Nanobody design against PqqD

The target is the pyrroloquinoline quinone biosynthesis peptide chaperone PqqD, from Pseudomonadota.

Target sequence: MDNESSAPDQPTLHRAFHVNSHYRLQWEEAQQCHVLLYPEGMVRLSATATEILQRCLEPVTLSALVTRLCAAFADAPADVIAQDVEEFVADALQQGWLVDAG

Starting nanobody, numbered sequentially rather than by an antibody scheme: QVQLVESGGGLVQAGGSLRLSCAASGRTSSIHTMAWFRQAPGKEREFVAAVDRLRITNYADSVKGRFTISRDNAKNTVFLQMNSLKPEDTAVYYCAATDSLVTNPRGEEDYYWGQGTQVTVSS

Predicted structure:
Amino acid sequence: MDNESSAPDQPTLHRAFHVNSHYRLQWEEAQQCHVLLYPEGMVRLSATATEILQRCLEPVTLSALVTRLCAAFADAPADVIAQDVEEFVADALQQGWLVDAG
Amino acid sequence: QVQLVESGGGLVQAGGSLRLSCAASGRTSSIHTMAWFRQAPGKEREFVAAVDRLRITNYADSVKGRFTISRDNAKNTVFLQMNSLKPEDTAVYYCAATDSLVTNPRGEEDYYWGQGTQVTVSS
């Protein structure tokens, strides 16, 4: 019995997701960066993580998110943006920072 | 790992300009952010500027408007154009890089470090 080839566990282009309401995305003056704030602490974010998460406050698909970031950051190669976004979103879903909208 | 080599430091009169370069080698495909820090004699190392793969930049308040960071992803090289230099900018400048998408570029955690290049600004 073959284990039908499992695709790597990654978001589909049609699944929508958004920032988990357990967290608040906000600027933290003392840290001079954006954070994901939760009751027990905070996650300090890079500029790239911030730009991705800011576009996930409303439900969004991976495809739409990549398209929007490519439009906003035209000076960066599109394949670099897609790679960074895909990697971050997969991690964020696993960590619970992002959740499926449906 | 990642190795970082800085160049372009030197002696310059106040009001002058210098351009620093830093080339990365090794496992460079995982680098997300490249940055410059500096350390003056007797002081703590401080953040100067950072640029990520999307070319988003971040600057310390003390250098905004005078310094410009830029990056050539194909060559894994970061540059710091320093204009309107002041004696207070005298320091060893360190190139830094991280493979983390989450790490705040202003902190020093998870960075690979270069050996540093001396910048001396005379009055």

All structures and binding changes here are computational predictions, not experimental observations.

The first variant combines I56M, T103Y and R106F. In CDR2, I56 lies against target A47, E51 and F73; in CDR3, T103 grazes target S46 and R106 rests on target Q32. The variant's predicted affinity decreases, so the starting design remains the incumbent. M56 adds contact with target T48 and Y103 makes a backbone hydrogen bond with target R44, but F106 finds no steady partner. Binder E109 loses its salt bridge to target R44, and binder L101 leaves target E87. These losses may outweigh the gains.

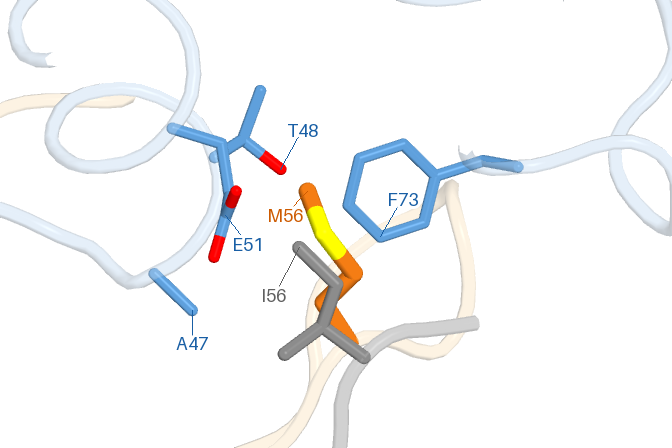
I56M beside target A47, T48, E51 and F73, with the old side chain gray, the new one orange and target residues blue. Each close-up shows one of several predicted models, with close polar atoms joined by dashes; the text counts only contacts that most of the models share.

The next substitutions are D52V, I56F and L101W. D52, in CDR2, hydrogen-bonds to target T48, including its backbone, and I56 sits on target A47, E51 and F73. L101, in CDR3, touches target T48, D84, E87 and F88 and bonds through its backbone to S46. With these changes, binding is likely to be far poorer, and no reliable complex emerges. Valine cannot make the aspartate's side-chain hydrogen bonds, and the two aromatic rings may be too bulky, but their effects cannot be separated.

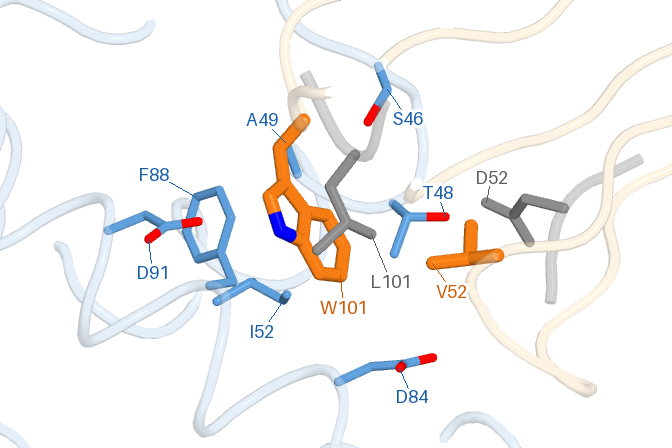
L101W and D52V with target S46, T48, D84 and F88.

T103K and P105D alter two CDR3 residues that only brush target S46. The predicted outcome is essentially no change in affinity, and the incumbent stays. K103 lies along target R44 and pairs with its backbone, while D105 skims target M42, V43 and R44. Binder H32 gains a hydrogen bond to target E87 as binder L101 loses touch with that residue and adds a backbone bond to target S46. Neither new charge forms a salt bridge, which may explain the small effect.

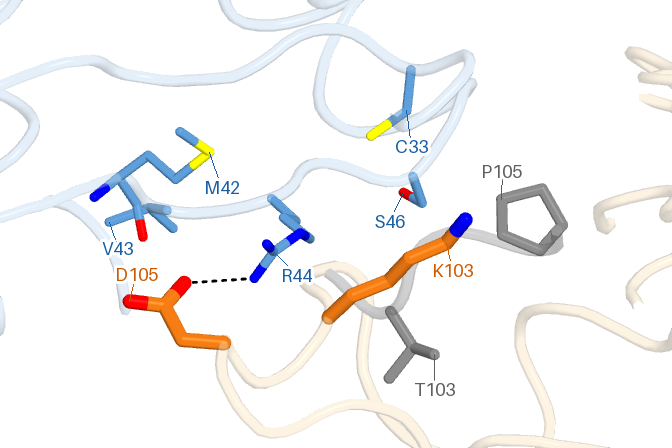
T103K and P105D near target M42, V43, R44 and S46.

R53N replaces a CDR2 arginine that rests on target V80 and forms a salt bridge with target D84. The variant's computed affinity increases, and it becomes the incumbent. N53 keeps the V80 contact and both packs against and hydrogen-bonds to D84, while binder H32 picks up a hydrogen bond to target E87. A short, neutral amide seems to fit this helix surface better than a long, flexible cation, even at the cost of a salt bridge.

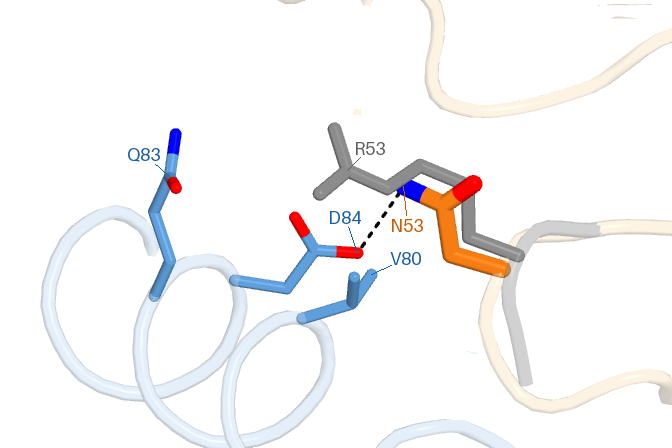
R53N beside target V80, Q83 and D84.

T103V, on the new incumbent, changes the threonine that sits lightly against target S46. Binding is expected to be comparable, and the substitution is not kept. V103 packs against S46 and makes a backbone hydrogen bond with target R44. Valine has nearly the shape of threonine, so the hydroxyl apparently contributes little in this setting.

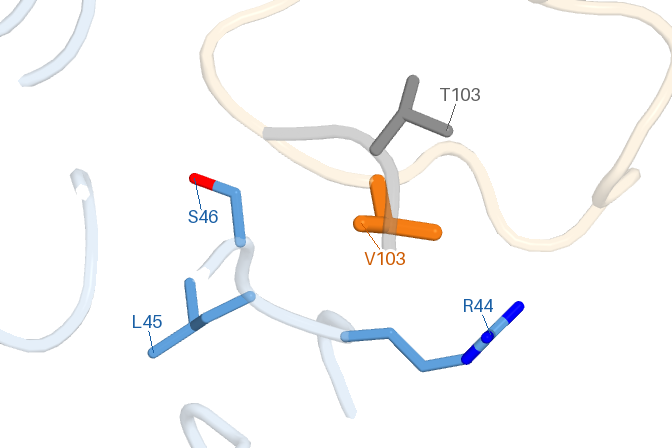
T103V beside target R44, L45 and S46.

N53R and V102S are made together. N53 contacts target V80 and hydrogen-bonds to D84; V102, in CDR3, leans on target W97 and pairs with the backbone of S46. The prediction is a large loss of affinity, with no dependable binding pose. The starting design docks with arginine at 53, so suspicion falls mainly on V102S, which puts a small polar side chain against an aromatic patch.

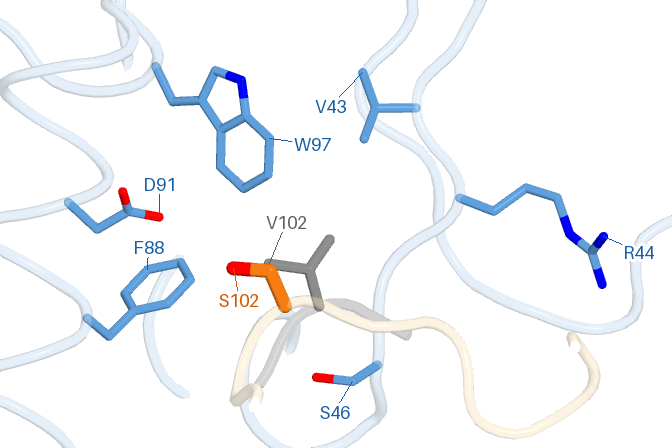
V102S with target S46, F88 and W97.

Another variant carries S29N, L54Y and P105I. S29, in CDR1, just reaches target Q83, L54 in CDR2 rests on target T48 and F73, and P105 grazes target S46. Its predicted affinity falls sharply, and it cannot be placed on the target with confidence. L54 is the most engaged of the three, so crowding by the tyrosine is a plausible but unproven cause.

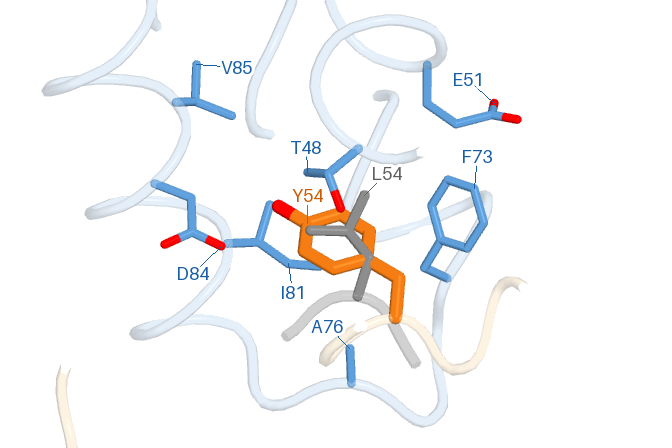
L54Y among target T48, E51, F73 and I81.

L54V and L101F shrink one leucine and enlarge another. L54 touches target T48 and F73, and L101 spans target T48, D84, E87 and F88. With both made, binding is likely to be poorer. The nanobody shifts, and V54 meets target V80 and I81 instead. F101 keeps the leucine's partners and CDR3 gains backbone bonds to target R44 and S46, but binder N53 loses its hydrogen bond to target D84. The altered side-chain sizes may pull CDR2 out of its preferred seat.

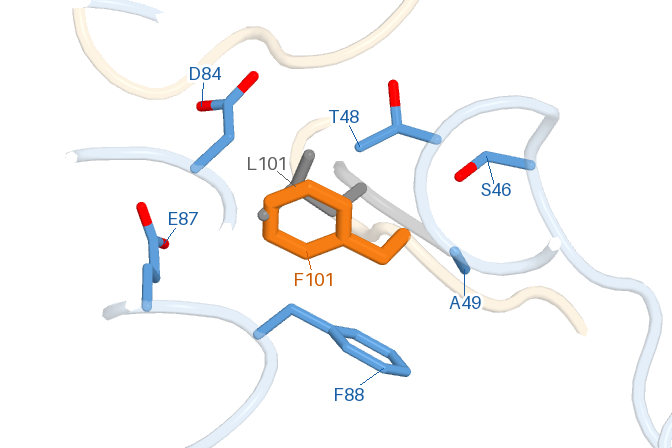
L101F with target S46, T48, D84, E87 and F88.

R55Y, L101A and V102I come next. R55, in CDR2, touches target A76, L101 covers target T48, D84, E87 and F88, and V102 contacts target W97 and the S46 backbone. The predicted outcome is a loss of affinity. Y55 spreads across target D75, A76 and P77, and I102 reaches target F88 as well as W97 but loses the backbone bond. A101 keeps only its backbone bond to S46. The missing leucine packing is the likeliest cost.

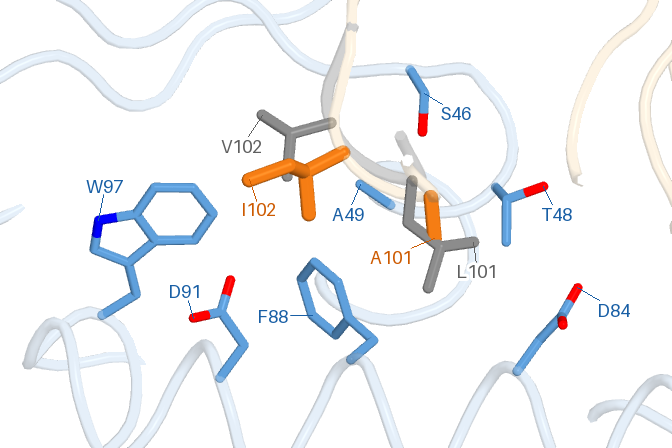
L101A and V102I with target S46, T48, F88 and W97.

D52G and N104R replace the aspartate bonded to target T48 and a CDR3 asparagine lying against target C33. The variant's modelled affinity drops steeply, and no trustworthy pose is found. Glycine removes the hydrogen-bonding side chain and may loosen CDR2, while arginine may be too long for the space by C33. Either could be responsible.

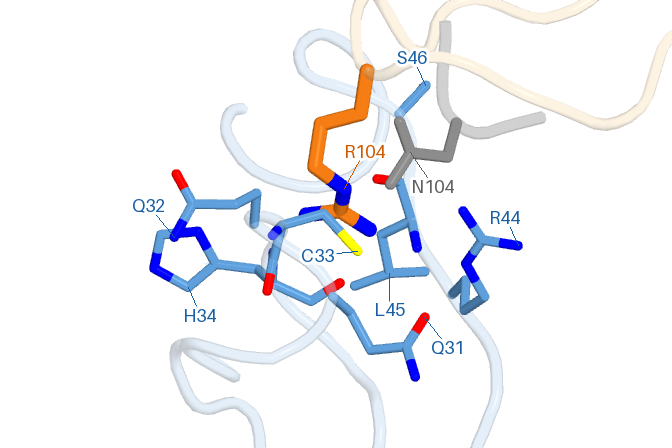
N104R, overlaid on the earlier design's pose, near target Q31, Q32, C33 and R44.

The next set is N53K, R55I and R106H. N53 engages target V80 and D84, R55 rests on target A76, and R106 is in slight contact with target Q32. Binding is expected to be much poorer, again without a reliable complex. Losing the amide at 53 may contribute, but there are no dependable contacts from which to read a cause.

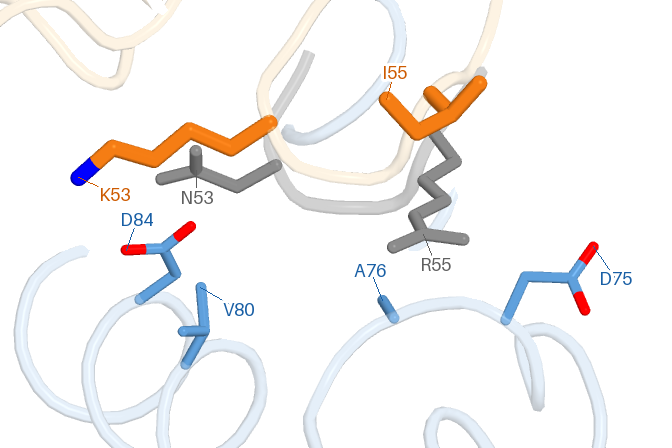
N53K and R55I near target D75, A76, V80 and D84.

L54Y is now made alone, replacing the leucine on target T48 and F73. The computed result is a large loss of affinity. Y54 retains both contacts and extends to target I81 and D84, so touching more residues does not make a better fit. The ring probably crowds this largely hydrophobic site and brings a hydroxyl into it. This substitution could by itself account for the large predicted loss with S29N, L54Y and P105I.

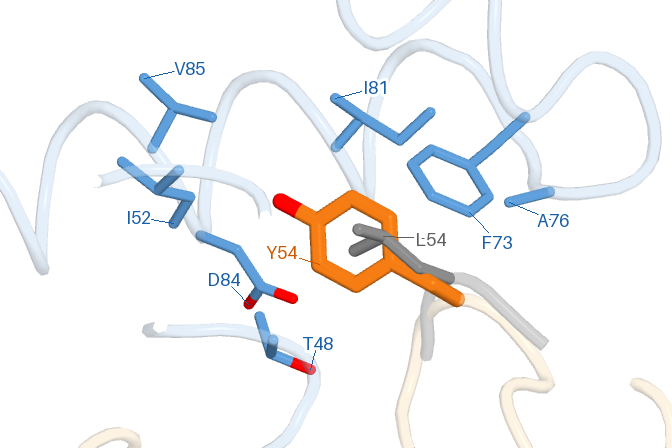
L54Y with target T48, F73, I81 and D84.

N53E swaps the amide that contacts target V80 and hydrogen-bonds to D84 for a carboxylate. The variant's predicted affinity decreases greatly. E53 finds a hydrogen bond to target T48, but its negative charge sits close to that of D84. Binder H32 and L101 also both lose contact with target E87. Repulsion from this acidic helix face is the likely reason.

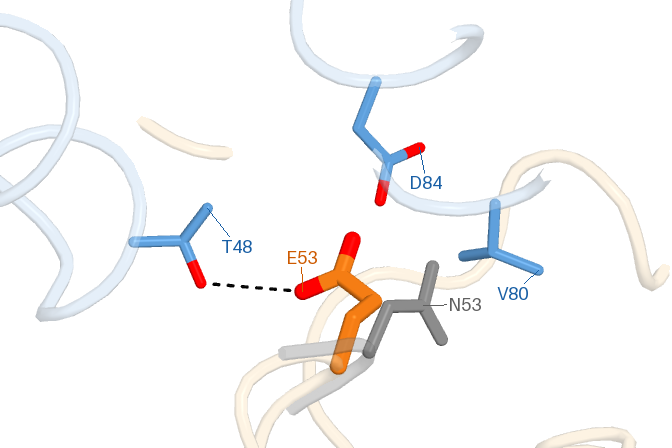
N53E beside target T48, V80 and D84.

H32R and D52T change a CDR1 histidine that hydrogen-bonds to target D84 and E87, and the aspartate bonded to target T48. If both are made, binding is likely to be comparable, and the incumbent stands. R32 forms salt bridges with both acids and T52 preserves the T48 hydrogen bond, while binder L101 loses its T48 contact. Position 52 seems to need a hydrogen-bonding group more than a charge, though a gain at one site could mask a loss at the other.

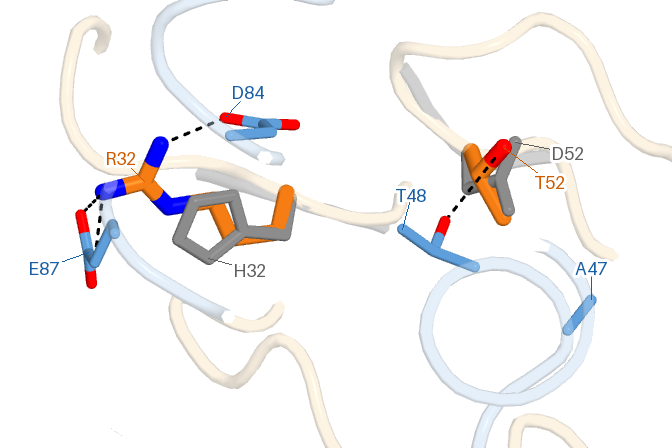
H32R and D52T with target A47, T48, D84 and E87.

H32K is combined with N58H and G107R. H32 bonds to target D84 and E87, whereas N58 in CDR2 and G107 in CDR3 have no steady partners. The predicted outcome is a gain of affinity, and all three pass into the new incumbent. K32 packs against D84 and forms salt bridges with both acids; H58 and R107 merely brush target A47 and Q31, respectively. Binder L101 and T103 gain backbone bonds to target S46, although L101 leaves D84 and E87. Charge pairing and backbone pairing are both plausible causes, and no substitution is isolated.

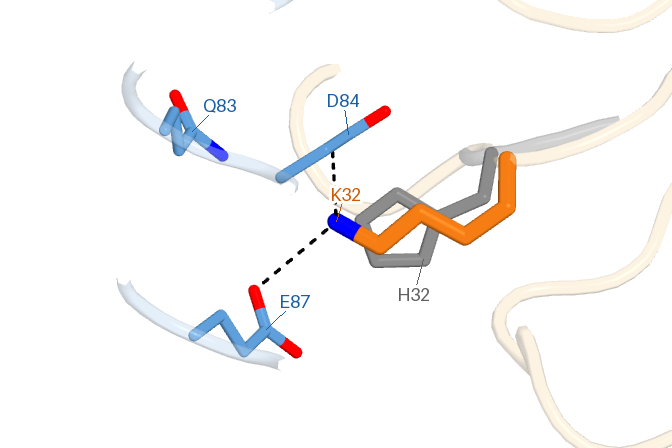
H32K beside target Q83, D84 and E87.

T103V is then paired with R106Y. T103 now bonds to the backbone of target S46, and R106 grazes target Q32. The variant's computed affinity decreases. V103 loses that bond and only skims target R44, L45 and S46, while Y106 lightly meets target Q31. Looser backbone pairing may be the cost, but valine alone was neutral earlier, so the tyrosine or the changed background may be behind it.

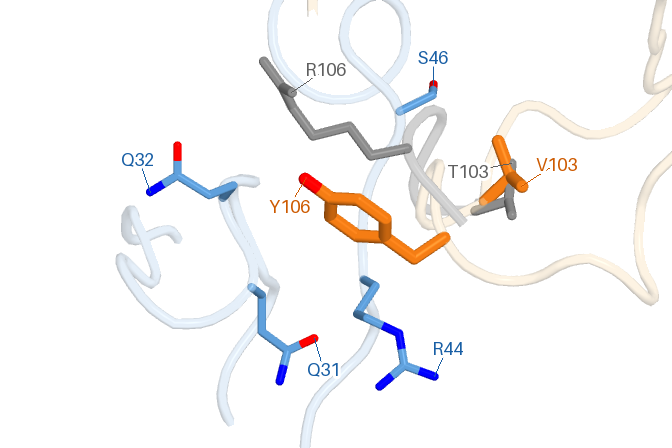
T103V and R106Y near target Q31, Q32, R44 and S46.

N53R and R107T replace the asparagine that touches target V80 and bonds to D84, and the arginine at the edge of target Q31. Binding is expected to be poorer. R53 restores the D84 salt bridge and T107 settles on target R44. CDR3 trades some contacts for others, while binder L54 leaves target E51 and binder R55 leaves target A76. This fits the earlier preference for asparagine at 53, though R107T may share the cost.

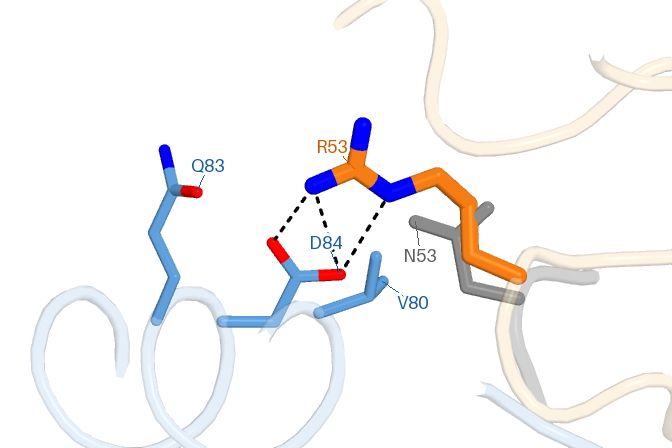
N53R with target V80, Q83 and D84.

T33I accompanies T103V in another variant. T33, in CDR1, has no steady target contact, and T103 pairs with the backbone of target S46. The prediction is a gain of affinity, making this the incumbent. I33 only grazes S46, but V103 now makes backbone hydrogen bonds with both target R44 and S46. Since T103V did not help in its other settings, I33 may be supporting CDR3 in a position that allows both bonds.

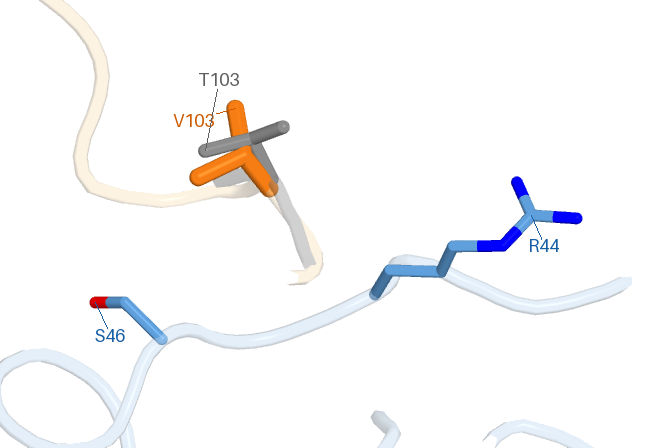
T103V beside target R44 and S46.

N53R, I56R and V103L are applied to that design. N53 engages target V80 and D84, I56 lies on target A47 and F73, and V103 holds the two backbone bonds. The variant's predicted affinity decreases sharply. R53 and R56 form salt bridges with target D84 and E51, respectively, but the pose shifts and L103 keeps only the backbone bond to R44. Binder S29, L54 and R55 lose their respective contacts with target Q83, E51 and A76. The three larger side chains probably disturb the fit more than the salt bridges repay.

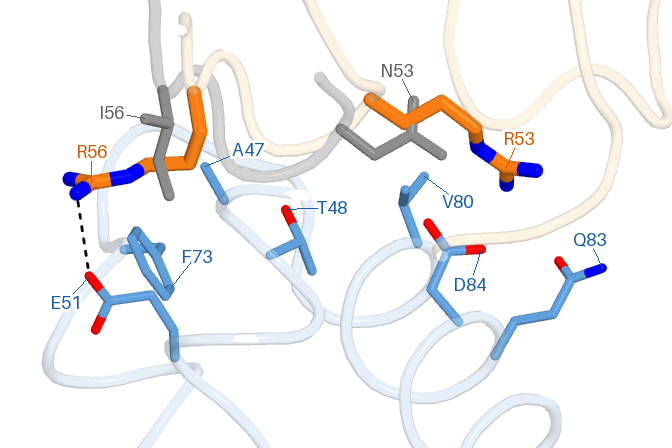
I56R and N53R with target A47, E51, F73, V80 and D84.

The best design overall carries H32K, T33I, R53N, N58H, T103V and G107R. It has a confidently modelled interface and is predicted to bind far better than the starting nanobody.

Final sequence: QVQLVESGGGLVQAGGSLRLSCAASGRTSSIKIMAWFRQAPGKEREFVAAVDNLRITHYADSVKGRFTISRDNAKNTVFLQMNSLKPEDTAVYYCAATDSLVVNPRREEDYYWGQGTQVTVSS

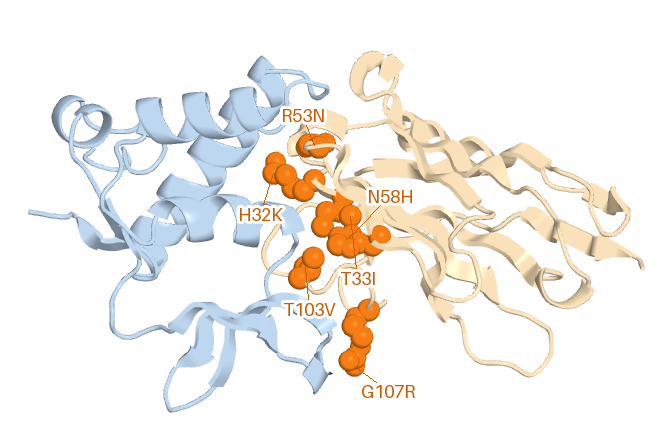
The final complex, with the target pale blue, the binder pale orange and side chains that differ from the start as orange spheres.

On the target's acidic helix face, the predictions favor a positive side chain at binder position 32, lysine in the best design, to meet D84 and E87, and a short neutral amide at binder position 53 against V80 and D84. In the rest of CDR2, they favor a small hydrogen-bonding residue at 52 for target T48, with L54 and I56 covering the patch around target A47, F73 and I81. In CDR3, they favor L101 on target T48 and F88, V102 on target V43 and W97, and N104 by target Q31 and C33. The backbones of binder 101 and 103 pair with target R44 and S46, an arrangement favored with V103 and I33 together.

The clearest things to avoid are an acid or arginine at binder position 53 and tyrosine at 54. Evidence from combined substitutions also argues against removing the hydrogen-bonding group at 52, resizing L101, making 102 polar or placing an aromatic residue at 106. Extra contacts and salt bridges are not predicted to help when they come with a shift in the pose.